# Fitting an antibody Fv to a gammaproteobacterial host attachment protein

This site on a host attachment protein from Gammaproteobacteria poses an awkward chemical problem. Its strands, loops and helices carry many charged and polar side chains, with hydrophobic ones scattered between them. An antibody has to find surface to bury while replacing the hydrogen bonds those polar groups would otherwise make with water.

Target sequence: MKKIPTGAWVVVADGTGARLLRNVGKGLNVSLEQVKLVGPKDLAHDGPAGRQPPERSMAEMDEATFAKQLAQRLNAAALKNEFAHLVLVADPQTLGQMRPLLHEETAKRMVEELNKSLFRAPLEEIERALKATW

Starting Fv: VH: EVQLVESGGGLIQPGGSLRLSCVVSGFTLSLSHMSWIRQAPGKGLEWVSVIGTRGSTDYADSVKGRFTISRDSSQNTLYLQMNSLRAEDTAVYYCARGYVQLEAWGQGTLVTVSS VL: DIQMTQSPSPLSASVGDRVTITCQASQDIDNELNWYQQKPGKAPKLLIHDASFLQAGVPSRFSGSGSGTDFTFTISSLQPEDIATYYCQQYYDDPLTFGGGTKVEIK

Folding the sequences together gives this model.
């Protein structure tokens, strides 16, 4: 049973957005607060330089592009030493797209990966899901 | 984008009461722990109170029983009700987002307790 | 309550100097310590969390180290805009407590 460290980043994502949460619970308690809500517009500056999406496949490219941009943002934060521990919560497709893109420094900080679609869930439900792995 | 603006400070006699307000924007109030921190003139920082995302509260021993933290999420406002004020409560009062990490702070409101 | 003792205070240094501030906890607090900067007339700003991790946007000349009871905050090359009072803060046990502060001045 893995303990989720106090202060750990808990990133809850799907193909449309991400919530950056932080665990403030001590010991085995998980108590989450939301630090930031991230949408595709918030990551656009890290996407293709100055290019507009292709007109024909925007929805399909948007989801894959979002997962890539999110992984790149997490990698940049890890390389800048901005967080110690990471929990990643996402649907299987988003996790599958992100996992091969995570830098070694991001992967080292990963304490838990949860295959659940919880992006729109209230904090209490996310807390229960993380505790259920104990 | 995150802003916190305190108000409600002023001069009050010992034994009096004040209510401080903190209006927030740029984040969802009910999804963060929120704290009050105070700083007496020329002195250091002292944590005063916190309200959690589920409404649980805690207080420094020096204010417990006299101060009440609350919030109104529909108005994006955090409150500190201060009763039975004492001279040693004289300070600039800051609201801050967080508890473990106090990430964003307002600019403070001065409370002076004097005869 | 966990007591946090900072030294030195005050501290005078020249632009470009390496500045070191220490913080000692009255008990083992693991790495559960943050550092704040408070410029004159301003609210505090979080710089370092969990002893050694930088908040986003904080210049790399700021760093922190330590665990247990002894912690160090360093400015590798002091700049004029770094004039401030610096506070450590523990969150290992309630209530949250701060060090007494270290005022950094340019001589």
């Amino acid at each position: 049973m893995k303990k989720i460290p106090t202060g750990a980043w808990v990133v809850v994502a799907d193909g449309t957005g991400a919530r950056l949460l932080r665990n403030v619970g001590k010991g085995l308690n998980v108590s989450l607060e939301q630090v930031k809500l991230v949408g595709p517009k918030d990551l656009a500056h890290d996407g293709p330089a100055g290019r507009q999406p292709p007109e024909r496949s925007m929805a399909e490219m948007d989801e894959a592009t979002f997962a890539k941009q999110l992984a790149q943002r997490l990698n940049a934060a890890a390389l800048k030493n901005e967080f110690a521990h990471l929990v990643l919560v996402a649907d299987p497709q988003t996790l599958g797209q992100m996992r091969p893109l995570l830098h070694e420094e991001t992967a080292k900080r990963m304490v838990e990966e949860l295959n659940k679609s919880l992006f729109r869930a209230p904090l209490e439900e996310i807390e229960r899901a993380l505790k259920a792995t104990w | 984008e995150v802003q916190l603006v305190e108000s409600g400070g002023g001069l009050i006699q010992p034994g009096g009461s004040l209510r401080l307000s903190c209006v927030v924007s740029g984040f969802t109030l009910s999804l963060s722990h929120m704290s009050w921190i105070r700083q007496a003139p020329g002195k250091g920082l002292e944590w005063v109170s916190v309200i959690g995302t589920r409404g649980s509260t805690d207080y420094a021993d020096s204010v417990k029983g006299r101060f009440t933290i609350s919030r109104d999420s529909s108005q994006n406002t955090l409150y500190l009700q201060m009763n039975s004020l004492r001279a040693e409560d004289t300070a600039v009062y800051y609201c801050a987002r967080g508890y473990v990490q106090l990430e964003a702070w307002g600019q403070g409101t001065l409370v002076t307790v004097s005869s | 309550d966990i007591q946090m003792t900072q030294s030195p205070s005050p501290l005078s240094a020249s632009v470009g100097d390496r500045v070191t501030i220490t913080c000692q906890a009255s008990q083992d607090i693991d790495n559960e310590l943050n550092w704040y900067q408070q410029k004159p007339g301003k609210a505090p700003k979080l710089l370092i969390h969990d002893a050694s991790f930088l908040q986003a946007g904080v210049p790399s000349r700021f760093s922190g180290s330590g665990s247990g009871t002894d912690f160090t905050f360093t400015i590798s090359s002091l700049q004029p805009e770094d004039i401030a009072t610096y506070y450590c803060q523990q969150y290992y046990d309630d209530p949250l407590t701060f060090g007494g502060g270290t005022k950094v001045e340019i001589k």

All structures and effects on binding described here are computed, and none has been measured. Residues are numbered sequentially along each chain, without an antibody numbering scheme. Each mutant is made from and compared with the current lead, initially the starting Fv.

## 1. Heavy-chain L31->D / heavy-chain Q101->T / light-chain Y91->S

Heavy-chain L31 in CDR-H1 pairs its backbone with target Q34 and packs against Q34 and L123. Heavy-chain Q101 in CDR-H3 lies against target R22. Light-chain Y91 in CDR-L3 rests on target T6, with a backbone hydrogen bond to K26.

Computed binding goes down sharply, and no reliable pose emerges. Three packing side chains become smaller, polar ones, so lost burial is a plausible cause, though their effects cannot be separated.

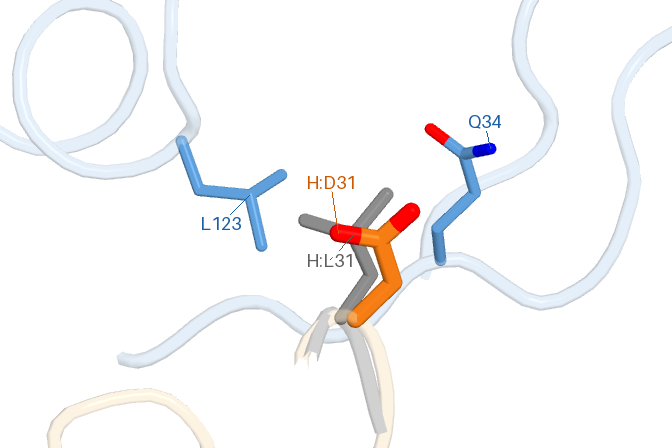
Heavy-chain L31->D overlaid on the lead's pose near target Q34 and L123, with the old side chain gray, the new one orange and target residues blue. Dashes in these pictures mark polar contacts in a single prediction; the text follows the consensus of the predictions, so the two can differ.

## 2. Heavy-chain G98->L / light-chain F53->W / light-chain Y91->H

Heavy-chain G98 in CDR-H3 grazes target E33. Light-chain F53 in CDR-L2 sits against target N81, F83 and A84, while light-chain Y91 meets T6 and K26.

The combination is predicted to be strongly deleterious, leaving the Fv without a dependable placement. Leucine and tryptophan may crowd their surroundings, and histidine may be too polar a partner for the methyl group of T6.

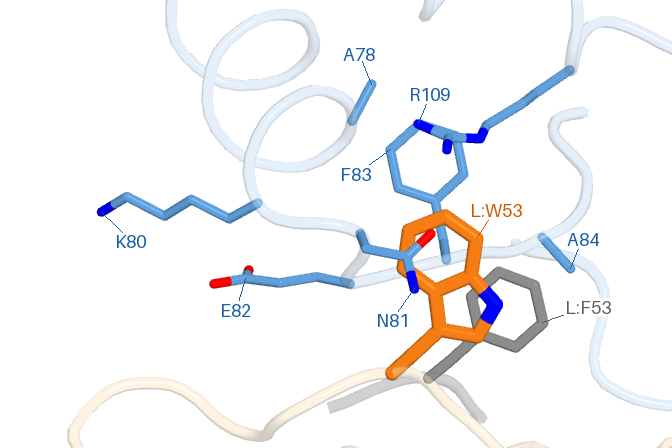
Light-chain F53->W overlaid on the lead's pose, with target residues including N81, F83 and A84.

## 3. Light-chain A56->R

This CDR-L2 alanine only brushes target E82. Arginine is predicted to be neutral and is not kept.

It packs against E82 and forms a salt bridge with it, but also approaches target R73, whose like charge may cancel the gain. Elsewhere, heavy-chain T53 reaches target L123 and light-chain D94 pairs with target K26, without net benefit.

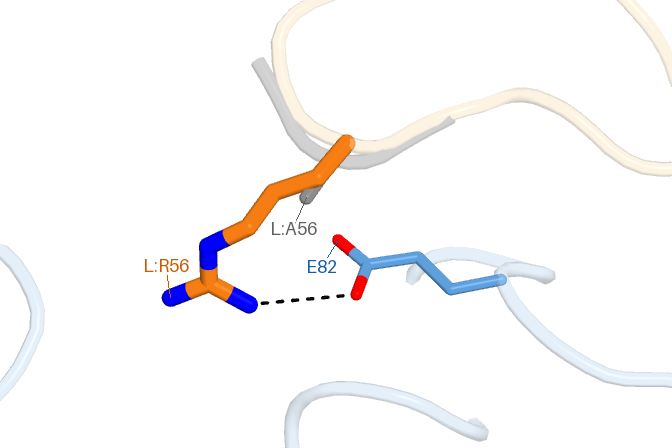
Light-chain A56->R beside target E82.

## 4. Heavy-chain V100->L

V100 in CDR-H3 lies against target T6 and V24. Computed binding is essentially unchanged, so valine stays.

Leucine keeps V24 and trades T6 for K26. The extra carbon seems to shift the packing without adding to it.

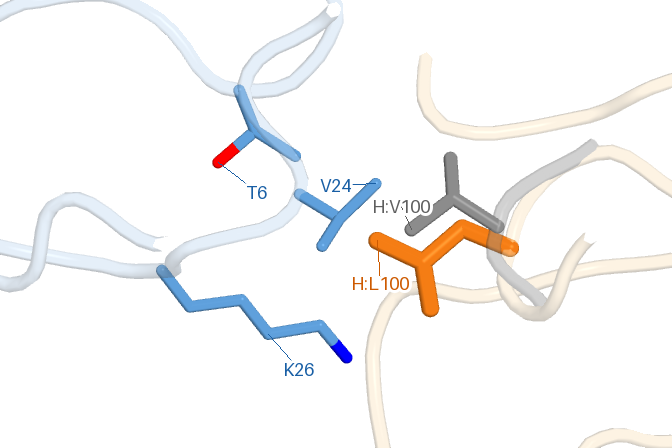
Heavy-chain V100->L among target T6, V24 and K26.

## 5. Heavy-chain T53->N / heavy-chain E103->I / light-chain D94->W

Heavy-chain T53 in CDR-H2 leans on target E33. Heavy-chain E103 in CDR-H3 forms a salt bridge with target R22, close to the like charge of E33. Light-chain D94 in CDR-L3 has no persistent partner.

The modelled interface deteriorates severely, and the pose becomes uncertain. Isoleucine cannot make the R22 salt bridge, which is one likely cost, although either other mutation could contribute.

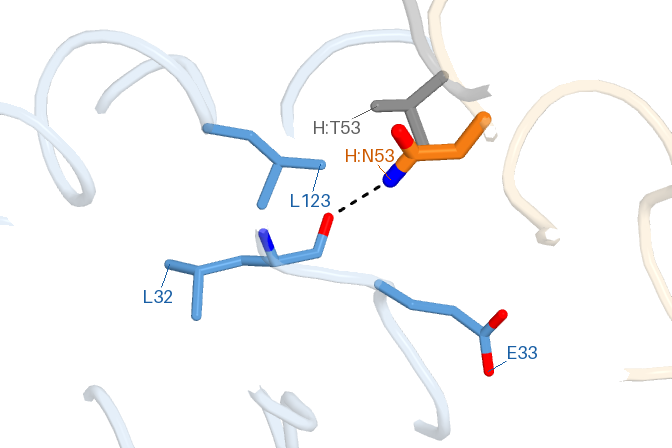
Heavy-chain T53->N near target L32, E33 and L123.

## 6. Light-chain Y92->R

Y92 in CDR-L3 hydrogen-bonds through its backbone to target K26. Arginine is expected neither to help nor to hurt, and the current lead stands.

R92 retains only a glancing contact with K26. Meanwhile, light-chain D94 gains a salt bridge to that lysine and heavy-chain T53 meets target L123, perhaps compensating.

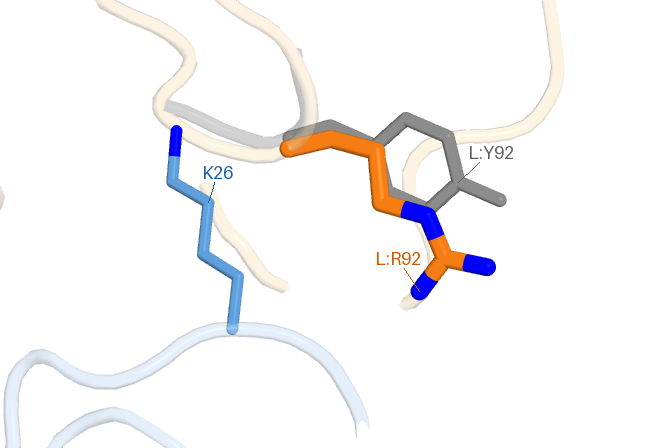
Light-chain Y92->R beside target K26.

## 7. Heavy-chain G98->N / heavy-chain E103->R / light-chain S52->T

Heavy-chain G98 skims target E33, heavy-chain E103 pairs with target R22, and light-chain S52 in CDR-L2 makes a backbone hydrogen bond to target N81.

These mutations are predicted to diminish binding greatly, with no pose firm enough to read contacts from. Placing arginine opposite R22 probably turns attraction into repulsion, and position 98 may have little room for a side chain.

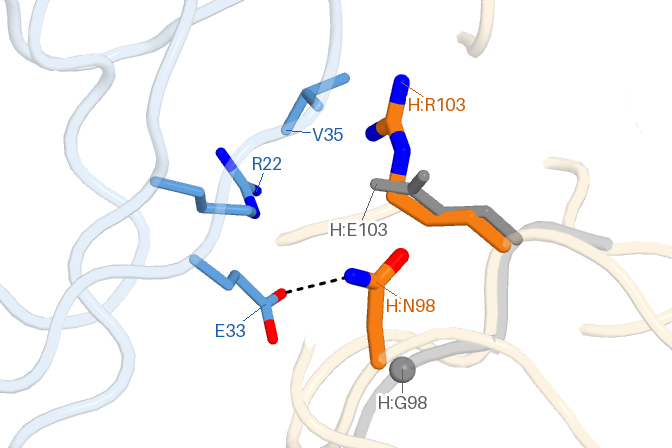
Heavy-chain E103->R/G98->N with target R22, E33 and V35.

## 8. Heavy-chain L31->V / heavy-chain V100->L / light-chain A56->S

Heavy-chain L31 covers target Q34 and L123, heavy-chain V100 meets target T6 and V24, and light-chain A56 just reaches target E82.

Computed binding goes down. V31 keeps leucine's partners and backbone bond, L100 packs only against V24, and S56 remains marginal, while heavy-chain H33 gains packing with target E33. Since V100->L alone is predicted to be neutral, looser packing by the shorter V31 is a reasonable suspicion, but the contacts do not settle it.

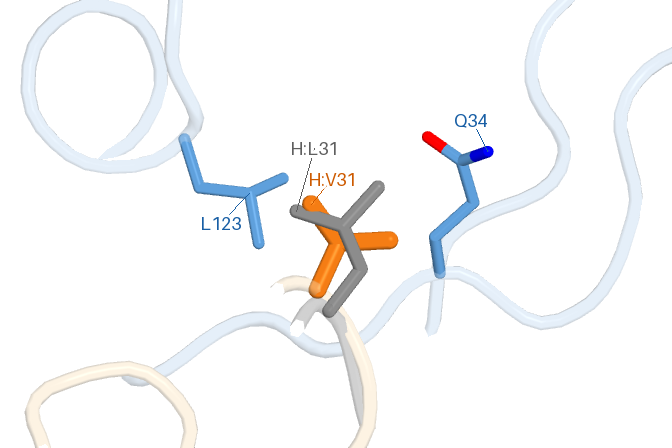
Heavy-chain L31->V beside target Q34 and L123.

## 9. Heavy-chain V100->Y / light-chain F53->T / light-chain Y91->Q

Heavy-chain V100 and light-chain Y91 share target T6 and also contact V24 and K26, respectively. Light-chain F53 covers target N81, F83 and A84.

This set is expected to hurt badly, and it yields no trustworthy complex. Both light-chain positions lose an aromatic ring, presumably along with much of their packing, while tyrosine may be too bulky at heavy-chain 100.

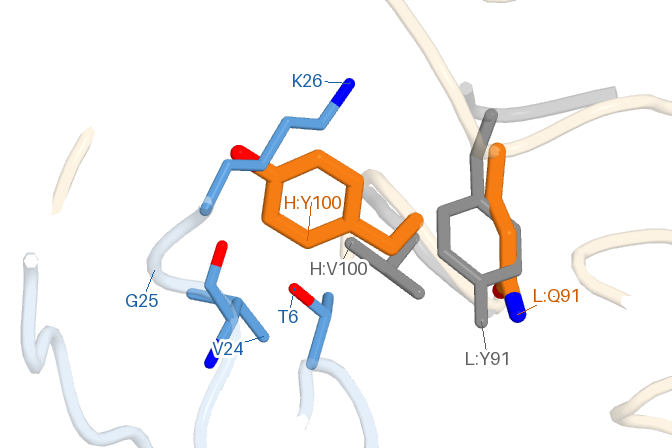
Heavy-chain V100->Y and light-chain Y91->Q overlaid on the lead's pose near target T6, V24, G25 and K26.

## 10. Light-chain D93->N

D93 in CDR-L3 makes only slight contact with target K26. The modelled interface holds steady, and the mutation is not carried forward.

Asparagine touches K26 just as lightly, suggesting that the aspartate's charge contributes little.

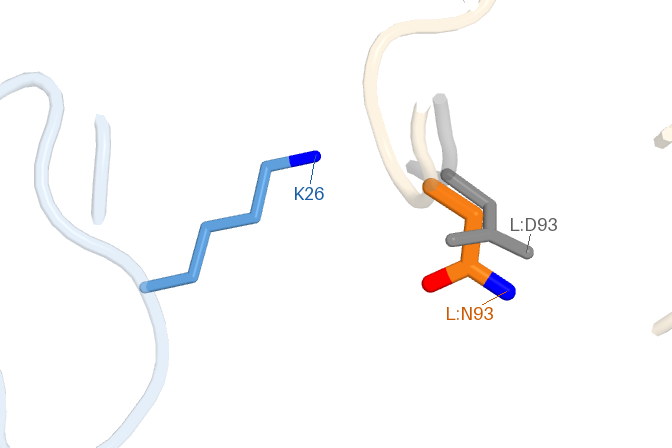
Light-chain D93->N near target K26.

## 11. Heavy-chain H33->Y

This CDR-H1 histidine hydrogen-bonds to target E33 through both its backbone and its side chain. Tyrosine is predicted to boost binding, and the mutant becomes the current lead.

The backbone bond survives. Tyrosine gives up the side-chain bond to E33, but packs against target V24 and E33 and hydrogen-bonds to target S31. Heavy-chain T53 gains target L123, while heavy-chain V100 loses V24. The larger ring probably suits this mixed surface because it buries carbon while its hydroxyl reaches a polar partner.

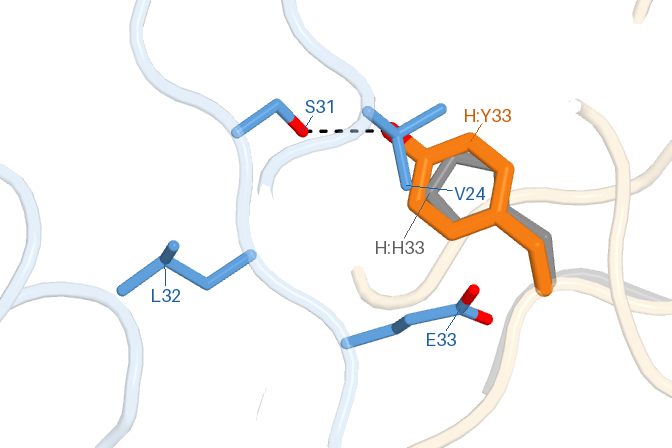
Heavy-chain H33->Y with target V24, S31, L32 and E33.

## 12. Heavy-chain S56->D / light-chain L54->F / light-chain Y91->F

Heavy-chain S56 in CDR-H2 has no lasting target contact. Light-chain L54 in CDR-L2 bonds backbone to backbone with target N81, and light-chain Y91 engages target T6 and K26.

The modelled interface improves, and all three mutations join heavy-chain Y33 in the current lead. Each position's contacts are unchanged, so they do not explain the gain. Elsewhere, heavy-chain E103 no longer lies close to target E33, possibly easing repulsion, but hydrogen bonds from heavy-chain S32 to the target Q34 backbone and from heavy-chain Q101 to target R22 disappear. No single mutation can take the credit.

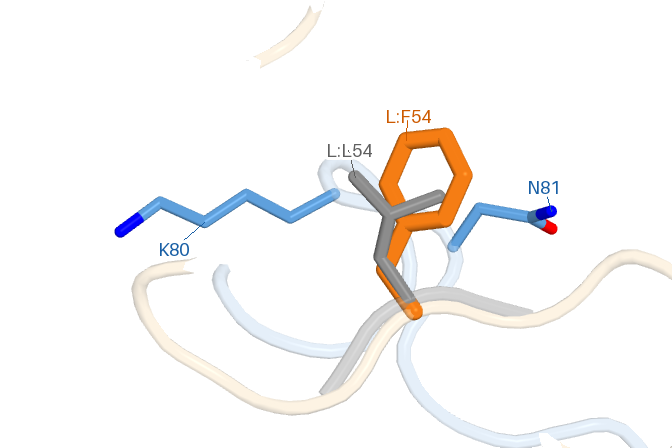
Light-chain L54->F beside target K80 and N81.

## 13. Heavy-chain L31->Y / heavy-chain T53->L / heavy-chain Y99->F

Heavy-chain L31 and T53 both rest on target L123, and on Q34 and E33, respectively. Heavy-chain Y99 in CDR-H3 grazes target V24.

Computed binding goes down steeply, and the Fv cannot be placed with confidence. Enlarging two side chains around L123 may overfill that space, though an effect of the lost Y99 hydroxyl cannot be excluded.

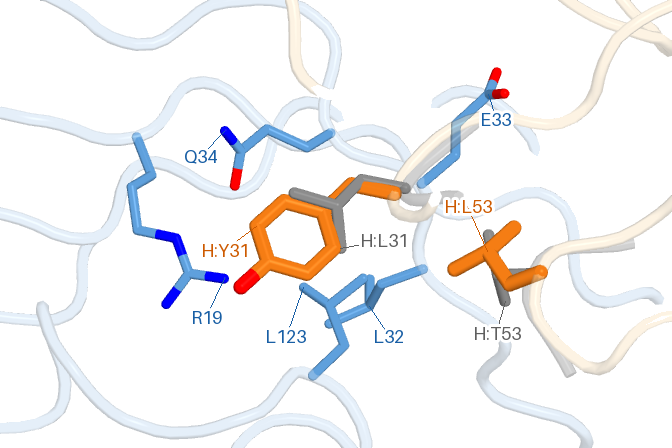
Heavy-chain L31->Y/T53->L with target residues including E33, Q34 and L123.

## 14. Light-chain N31->A

N31 in CDR-L1 makes no consistent contact with the target. Trimming it is predicted to be neutral, so asparagine stays.

Alanine finds no partner either, as one would expect outside the interface. Heavy-chain Y99 settles against target V24, to no evident advantage.

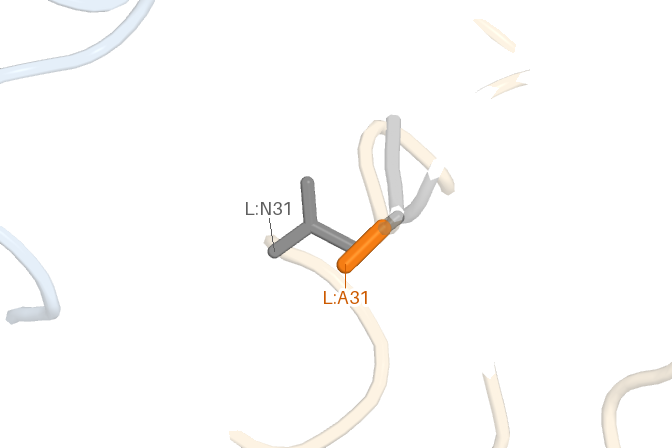
Light-chain N31->A, with no target residue near enough to draw.

## 15. Heavy-chain L31->Y / heavy-chain T53->H / light-chain D93->E

Heavy-chain L31 contacts target Q34 and L123, heavy-chain T53 contacts target E33 and L123, and light-chain D93 brushes target K26.

The mutant is predicted to be deleterious and is set aside, despite several new contacts. Y31 keeps leucine's interactions and E93 stays peripheral. H53 leaves E33, packs against target L123 and E124, and hydrogen-bonds to target E127 and the L32 backbone. Heavy-chain V100 regains target V24, heavy-chain Q101 bonds to target R22, and light-chain D94 pairs with K26. The contacts do not account for the loss; strain or the cost of desolvation might.

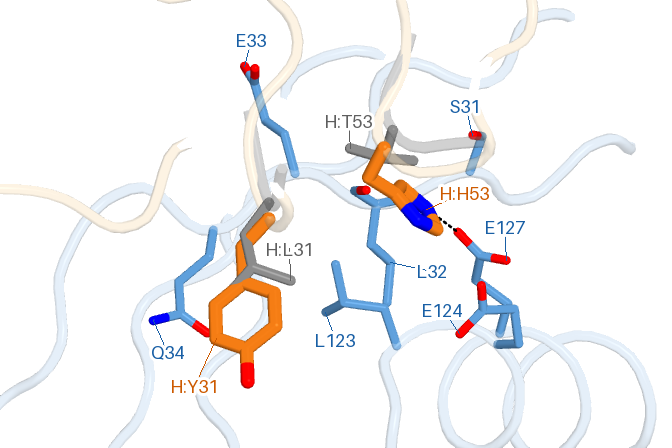
Heavy-chain T53->H/L31->Y with target residues including L32, Q34, L123, E124 and E127.

## 16. Heavy-chain G98->V / heavy-chain Q101->A / light-chain F91->L

Heavy-chain G98 lightly touches target E33, heavy-chain Q101 lies along target R22, and light-chain F91 meets target T6 and K26.

The modelled interface deteriorates drastically, with no well-defined pose. Valine may distort CDR-H3, while alanine and leucine probably give up useful packing.

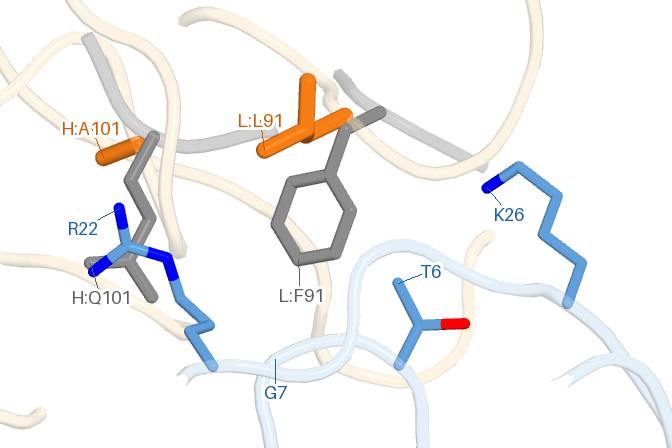
Light-chain F91->L and heavy-chain Q101->A overlaid on the lead's pose near target T6, G7, R22 and K26.

## The final design and what the target wants

Mutant 12 is the best overall, with predicted binding far better than that of the starting Fv. It carries heavy-chain H33->Y/S56->D and light-chain L54->F/Y91->F.

Final Fv: VH: EVQLVESGGGLIQPGGSLRLSCVVSGFTLSLSYMSWIRQAPGKGLEWVSVIGTRGDTDYADSVKGRFTISRDSSQNTLYLQMNSLRAEDTAVYYCARGYVQLEAWGQGTLVTVSS VL: DIQMTQSPSPLSASVGDRVTITCQASQDIDNELNWYQQKPGKAPKLLIHDASFFQAGVPSRFSGSGSGTDFTFTISSLQPEDIATYYCQQFYDDPLTFGGGTKVEIK

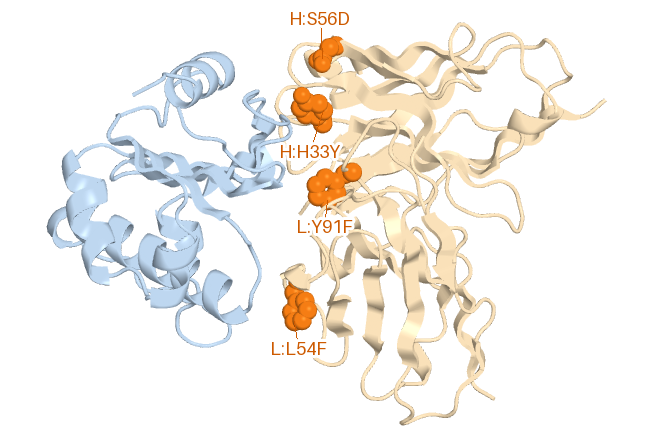
The final complex, with the target pale blue, the Fv pale orange and side chains that differ from the start as orange spheres.

In this confidently modelled complex, the heavy chain holds the target's strands and the L123 helix. The predictions most clearly favor tyrosine at heavy-chain 33, spanning target V24, S31 and E33. They also favor keeping moderately sized heavy-chain L31 and T53 around target L123, and heavy-chain Q101 and acidic E103 against target R22. Heavy-chain R54 forms a salt bridge with target E127 and heavy-chain R97 bonds to the target V35 backbone, though neither is tested by mutation.

On the light chain, H49, S52 and F54 hold target N81 and E82 through hydrogen bonds involving backbone atoms. The predictions favor phenylalanine at light-chain 53 against that loop, and phenylalanine or tyrosine at light-chain 91 against target T6. Changing charge at light-chain 56, 92 or 93 brings no computed gain.

The predictions argue against adding a side chain at heavy-chain G98, removing the acid at heavy-chain 103, enlarging heavy-chain 31 and 53 together, or making light-chain 91 smaller or more polar. Each of these warnings comes from combined mutations, so the cost of any one change remains an inference.